Designing a minibinder against a DUF309 protein

The surface this binder covers is mostly helical and mixes greasy side chains with charged and polar ones. It belongs to the target, a DUF309 domain-containing protein from Heyndrickxia. All the structures and outcomes described here are computed predictions, not measurements.

Target sequence: MVTKAFIQYLVHFHGDRDYFECHEILEDHWKQQDARNRDSIWIAFIQLAVSLYHYRRKNLIGGIRMMEKALQRFIHKKDQLLLLKIDVDDLISKINIVLDKMKTNQDYEPIQIKIDDQQLLDICKEECKKLGVTWGGKEDLSNDPIIHRHILRDRSTVENERFLSSVIKKMERDEGKFINN

Starting binder, 92 residues: SEIERERRRIERILRRFARRNAGSPVLQRLVRAIIKFLRRLLRRARTERQRRRIIRKFRRFVEDYFEENPNLTPRQVITAFADFVEFGFFYD

Folding the sequences together gives this model.
């Protein structure tokens, strides 16, 4: 079952690597289709994207947790992956490689979900063109916190308090998500 | 009840973490915020199924970041909390 939502997930996953958007798209789709289905394949794709989101941000604990859950779902749902035109063995192999990289503290690198259908792949690439992104494009991960180390202690303390305050506000706004899901 | 027992277990882990980090006011505030949030969610949940899901999410989060990885920096722990707020319903 290849839906518009899954095509848009693939486009953001491979185009601009916007894993947060990947999660939003499929979460909405899953809720519209059957929010009671906690065994849905869409949850696995959400977990895959969220894992890479964590990994890129150097949260290896969250990255590993989410990827392990995604892996177990993908293994149990190989027939559904085939129906979605995904090269199942390739995906599982790549997930195991990413898990090993996270567990050995290697740097993040993007992966590609291999699509076993030329028509689907062509559709995804055309959608990337419409969005102004390149399928399989390179990410820019540059930053350098070392340059600013000399003031990090004092500014970091103030920044941590401010950051925590913003998270608490977000938590209070999003309370319903924790209750209803 | 089972839910109450699990809540007390989660809070015990958090309080142990707070004791290990007594010198960090931001981490004290963080622990208090998590406990308050858990209790509020359990009060507002309308079904036992909702309460069990809340417990499972919090248990995984708290065990991972406050028990099994006790030496995370304050920034790492706050970041983990931010991620839990954003994605926590997929932790189950």
């Amino acid at each position: 079952m290849v839906t518009k939502a899954f095509i848009q997930y693939l486009v953001h996953f491979h185009g601009d690597r916007d894993y947060f958007e990947c999660h939003e798209i499929l979460e909405d789709h899953w809720k519209q289709q059957d929010a009671r289905n906690r065994d849905s394949i869409w949850i696995a794709f959400i977990q895959l994207a969220v894992s890479l989101y964590h990994y890129r941000r150097k949260n290896l604990i969250g990255g590993i947790r989410m990827m392990e859950k995604a892996l177990q779902r993908f293994i149990h749902k190989k027939d559904q992956l085939l129906l979605l035109k995904i090269d199942v063995d390739d995906l599982i192999s790549k997930i195991n490689i990413v898990l090993d990289k996270m567990k050995t503290n290697q740097d993040y690198e993007p992966i590609q979900i291999k699509i076993d259908d030329q028509q689907l792949l062509d559709i995804c690439k055309e959608e990337c063109k419409k969005l102004g992104v390149t399928w399989g494009g390179k990410e820019d991960l540059s930053n350098d916190p070392i340059i600013h180390r000399h003031i990090l202690r004092d500014r970091s303390t103030v920044e941590n308090e401010r950051f925590l305050s913003s998270v608490i506000k977000k938590m209070e706004r999003d309370e319903g998500k924790f209750i209803n899901n | 009840s089972e839910i109450e027992r699990e809540r007390r277990r989660i809070e015990r882990i958090l309080r142990r973490f707070a004791r290990r980090n007594a010198g960090s006011p931001v981490l004290q505030r963080l622990v208090r915020a998590i406990i308050k949030f858990l209790r509020r969610l359990l009060r507002r949940a309308r079904t036992e199924r909702q309460r069990r899901r809340i417990i499972r999410k919090f248990r995984r989060f708290v065990e991972d970041y406050f028990e099994e990885n006790p030496n995370l920096t304050p920034r790492q722990v706050i970041t983990a909390f931010a991620d839990f707020v954003e994605f926590g319903f997929f932790y189950d």

Every mutation is in the binder, and each design is compared with the baseline, the best design so far.

What does Ile54Lys/Asp64Gln do in the binder's third helix? It ranks far worse, and no reliable complex is predicted. Ile54 only grazes the target's Phe178 and Ile179, while Asp64 lies against target Ile61 and forms a salt bridge with Arg65. Placing a charge beside greasy residues or removing the salt bridge could each be responsible.

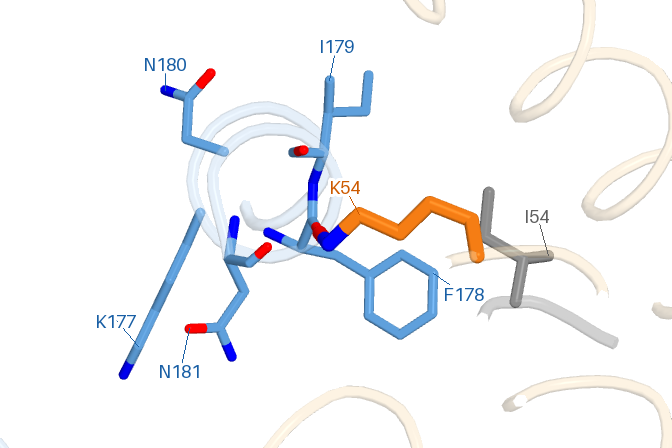
Ile54Lys near target Phe178 and Ile179, with the old side chain gray, the new one orange and target residues blue. Dashes in these pictures mark polar contacts in a single prediction; only those that persist from model to model count as bonds in the text.

How does Phe37Arg/Phe81Ile fare? Predicted binding is much weaker, again without a dependable binding arrangement. From the second helix, Phe37 contacts the target's Met171, Glu175 and Phe178; from the fourth, Phe81 meets Leu164, Val167 and Met171. Losing both rings probably disrupts this largely hydrophobic patch, though their separate effects are unknown.

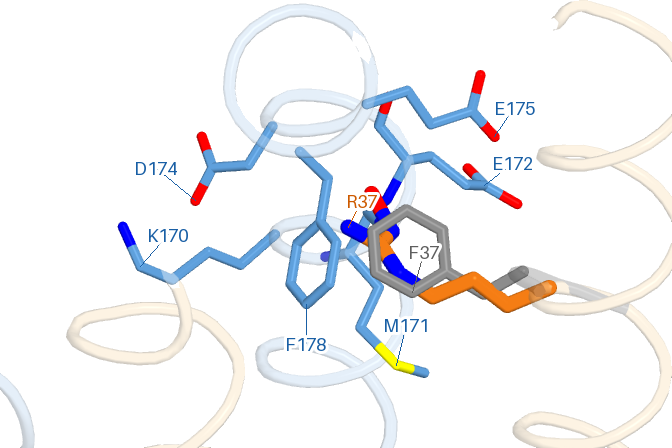
Phe37Arg beside target Met171, Glu175 and Phe178.

What happens with Phe90Leu, in the fourth helix? Predicted affinity is about unchanged, so the baseline stays. Leucine keeps the target's Ile46 and Met66 and gains Val50, but gives up Glu27 and a backbone hydrogen bond to Gln47. The site seems to accept either hydrophobic shape.

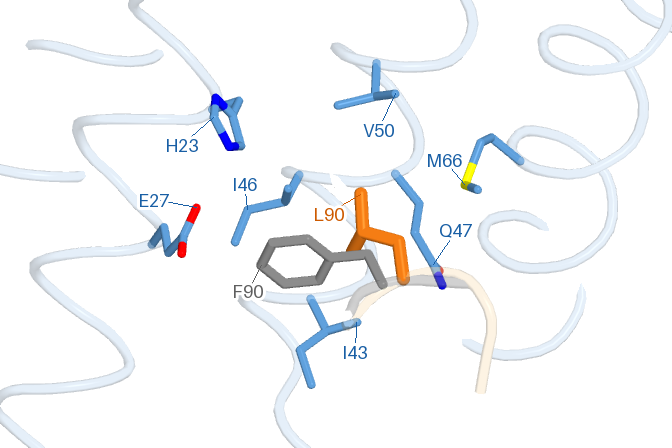
Phe90Leu among target Glu27, Ile46, Val50 and Met66.

What about Val85Ile, in the same helix? Predicted affinity increases, and this design becomes the baseline. Isoleucine retains the target's Lys170 and Met171 and trades Val167 for Phe178. Its extra carbon plausibly fills the space along this target helix more fully.

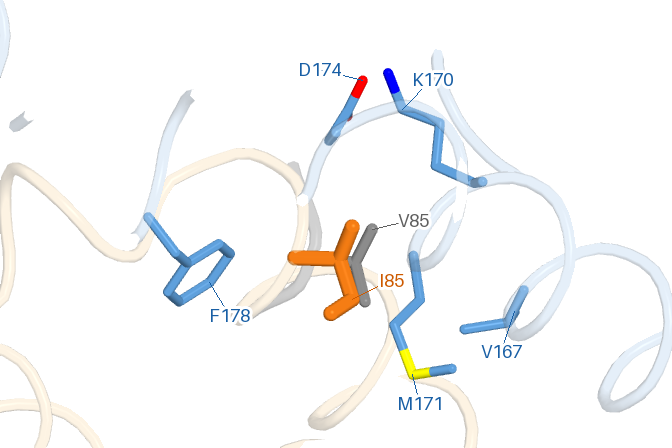
Val85Ile with target Val167, Lys170, Met171 and Phe178.

What is the effect of adding a hydroxyl with Phe89Tyr? It is expected to hurt and is set aside. Phenylalanine rests against the target's Trp30, Arg38, Ile43 and Asn181. Tyrosine hydrogen-bonds to Glu27 and, through the backbone, to Arg38, but packs only against Asn181. In this setting, the new bonds may not repay the lost packing.

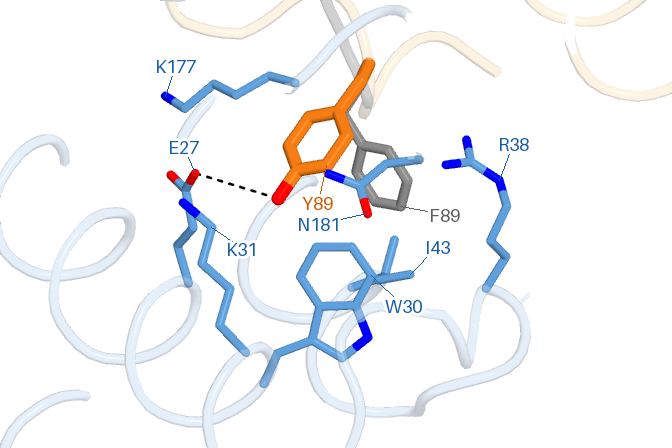
Phe89Tyr near target Glu27, Trp30, Arg38 and Asn181.

Where does Val26Tyr/Gln50Leu lead? It ranks much worse, leaving the binder's placement uncertain. Val26, in the second helix, nestles against the target's Asn160, Glu161 and Leu164. Gln50, in the third, touches target Ile179 and hydrogen-bonds to its backbone. Tyrosine may be too bulky, and leucine's side chain cannot make that bond, but neither is tested alone.

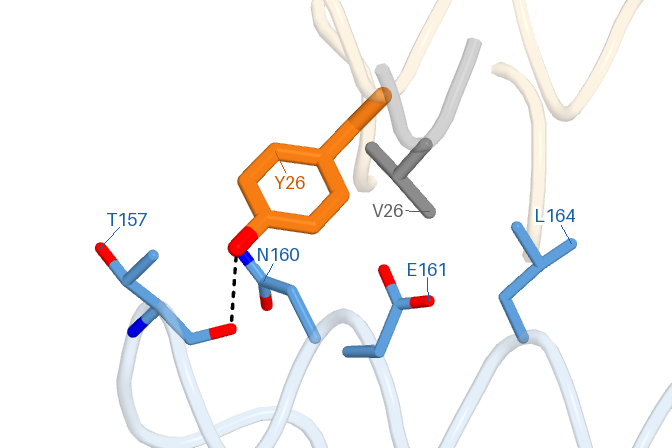
Val26Tyr beside target Asn160, Glu161 and Leu164.

How does Arg75Phe, in the fourth helix, compare? It ranks about level, and the baseline stands. Arginine touches the target's Asp154 and Phe163 and hydrogen-bonds to Asn160. Phenylalanine lies against His150, Arg155 and Phe163, with a backbone hydrogen bond to Asp154. Ring packing may offset lost polar contacts, which include hydrogen bonds from binder Asp83.

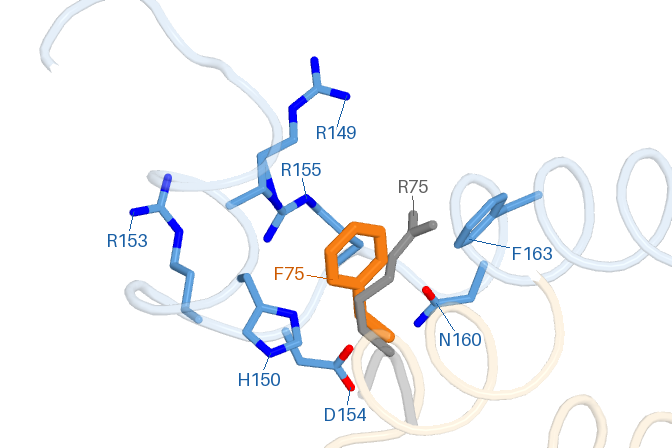
Arg75Phe among target His150, Arg155, Asn160 and Phe163.

What follows from enlarging side chains with Ala33Ile/Gln50Tyr? Predicted affinity decreases, and the pair is dropped. Isoleucine, in the second helix, adds the target's Met171 to alanine's contact with Ile168. Tyrosine touches Asn180 in place of Ile179, losing glutamine's hydrogen bond. Binder Arg29 and Phe37 also lose contacts, so the added bulk may nudge their helix.

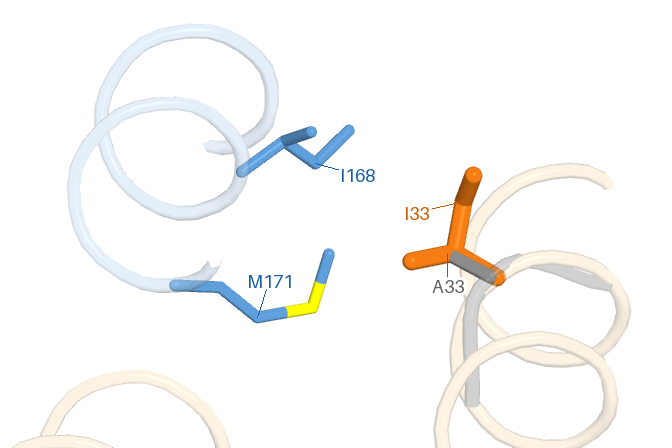
Ala33Ile facing target Ile168 and Met171.

What does Phe84Met/Ile85Leu bring? It is expected to reduce affinity and is not kept. Methionine touches the target's Phe178, as the ring does, while leucine keeps Met171 and Phe178 but loses Lys170. Either the lost aromatic surface or the different branching could explain the decline.

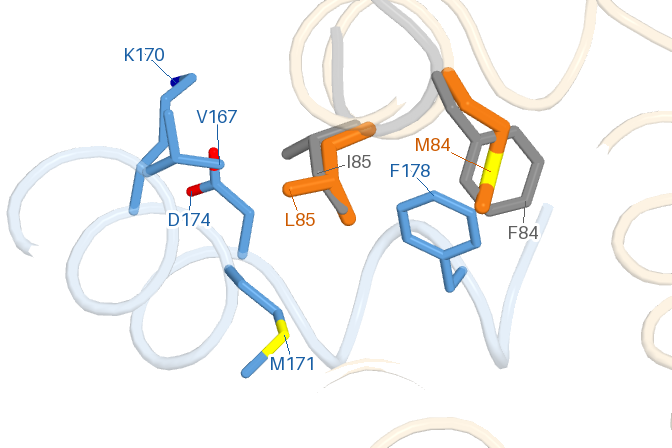
Phe84Met and Ile85Leu near target Lys170, Met171 and Phe178.

How do Arg75Tyr/Phe90Leu behave together? Predicted binding is stronger, and both enter the baseline. Tyrosine lies against the target's Arg155 and Phe163, giving up arginine's hydrogen bond to Asn160. Leucine leaves Glu27 and Ile43 and settles among Ile46, Gln47, Val50 and Met66. Phe90Leu alone was neutral on an earlier baseline, which hints at a role for tyrosine without isolating it.

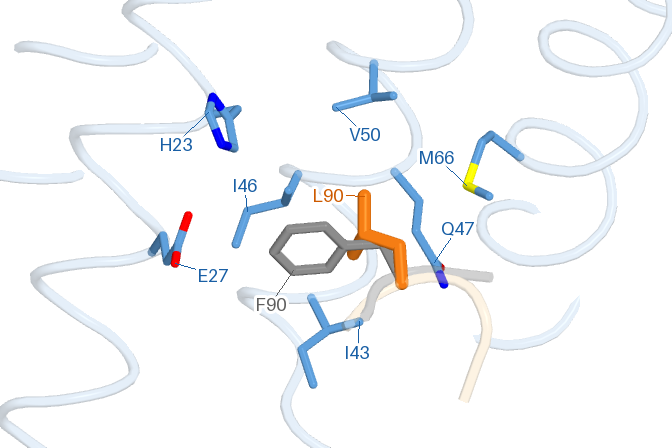
Phe90Leu with target Ile46, Gln47, Val50 and Met66.

What comes of Phe89Tyr/Tyr91Leu, at the end of the fourth helix? The pair is expected to help and is carried forward. Tyr89 loses the target's His23 and Ile46 but hydrogen-bonds to Glu27 while still packing against it, Trp30 and Asn181. Leu91 keeps target Met66, releases Arg65 and gains a backbone hydrogen bond to Lys69. Since Phe89Tyr alone ranked worse earlier, either Leu91 outweighs its cost or the changed neighbors suit it better.

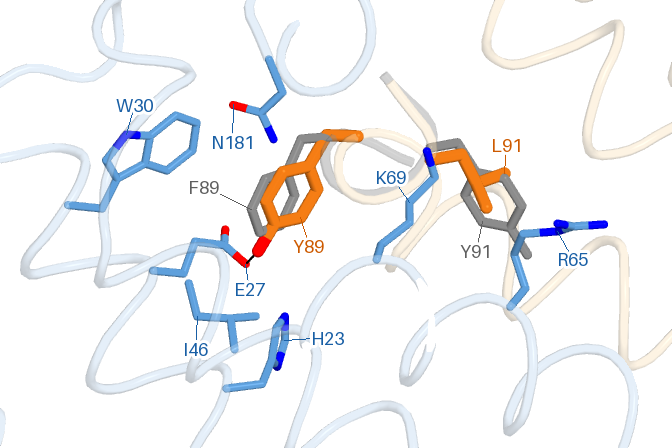
Phe89Tyr and Tyr91Leu near target Glu27, Trp30, Arg65 and Lys69.

What is the result of Arg29Gln/Phe87Tyr? Predicted affinity decreases sharply. Glutamine keeps the target's Leu164 but loses arginine's salt bridge to Glu161 and its hydrogen bonds to Ser165 and the Glu161 backbone. Tyrosine retains target His23, Val50, Tyr53 and His54 but loses Phe20. The missing charge pair and a hydroxyl in a snug pocket are both plausible causes.

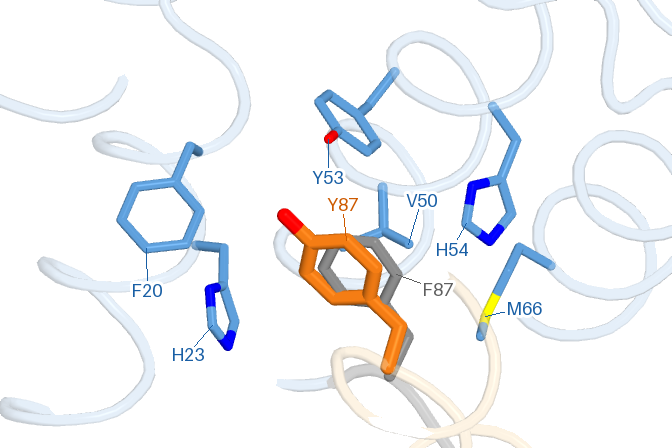
Phe87Tyr among target Phe20, His23, Val50, Tyr53 and His54.

How does the interface respond to Phe84Gly/Phe87His? This design ranks far worse. Glycine loses the target's Phe178, holds no lasting contact and may loosen the helix. The smaller, more polar histidine merely brushes target Tyr53, largely vacating the pocket that Phe87 fills. Both changes remove hydrophobic packing, so both may contribute.

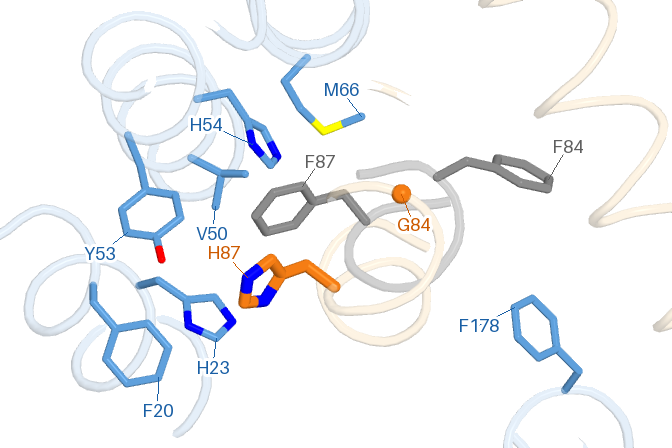
Phe84Gly and Phe87His with target Phe20, Tyr53 and Phe178.

What does the reversal Ile85Val show? Predicted binding is weaker, so isoleucine stays. Valine still meets the target's Lys170 and Met171 but no longer reaches Asp174, and binder Phe58 loses target Phe178. Swaps in both directions now favor isoleucine, probably for its fuller fit.

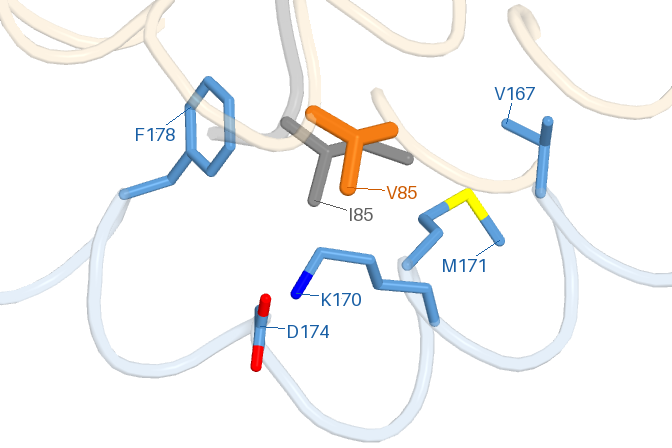
Ile85Val beside target Lys170, Met171 and Asp174.

What happens with Asp83Glu/Leu90Phe? It is expected to reduce affinity greatly and is rejected. Glutamate keeps aspartate's salt bridge to the target's Arg57 and adds hydrogen bonds to His54 and Asn59. Phenylalanine touches target Glu27 but leaves Val50, and binder Lys57 and Phe58 lose contacts with target Phe178. The longer acid or larger ring may shift the binder, but the contacts do not clearly explain so large a drop.

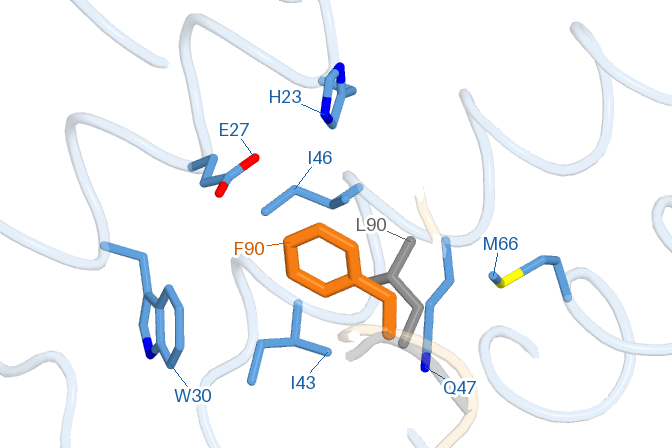
Leu90Phe near target Glu27, Ile46, Gln47 and Met66.

The best design overall carries Arg75Tyr/Val85Ile/Phe89Tyr/Phe90Leu/Tyr91Leu, all in the fourth helix. It ranks far better than the start, and its interface is predicted with confidence.

Final binder: SEIERERRRIERILRRFARRNAGSPVLQRLVRAIIKFLRRLLRRARTERQRRRIIRKFRRFVEDYFEENPNLTPYQVITAFADFIEFGYLLD

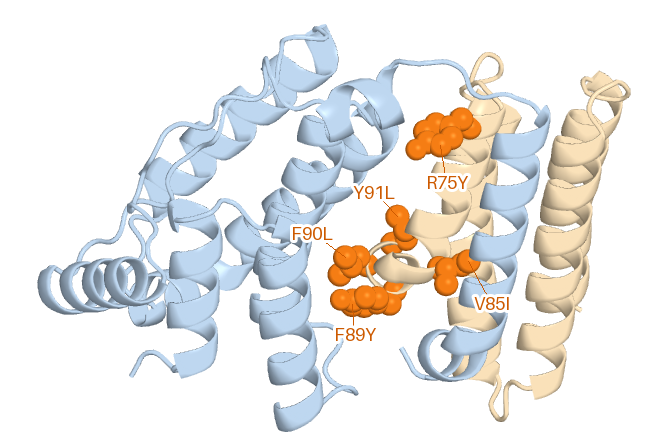
The whole final complex, with the target pale blue, the binder pale orange and side chains that differ from the start as orange spheres.

For this target, the predictions favor hydrophobic cover along the helix bearing Leu164, Val167, Met171 and Phe178. The binder supplies it with phenylalanines at 37, 81 and 84 and with isoleucine at 85, the best-supported single choice. They also favor binder Phe87 in the pocket around target Phe20 and Tyr53, and leucines at binder 90 and 91 near target Met66. Tyrosines suit binder positions 75 and 89 in the combinations tried, although Tyr89 alone is predicted to hurt. The favored designs keep salt bridges from binder Arg29, Asp64 and Asp83 to target Glu161, Arg65 and Arg57, respectively.

The predictions argue against replacing those core phenylalanines, neutralizing those charges, lengthening Asp83 or adding bulk at binder 26 and 33, though each warning rests on paired mutations. They also discourage trading packing for hydrogen bonds, since a new bond does not reliably bring a better predicted outcome.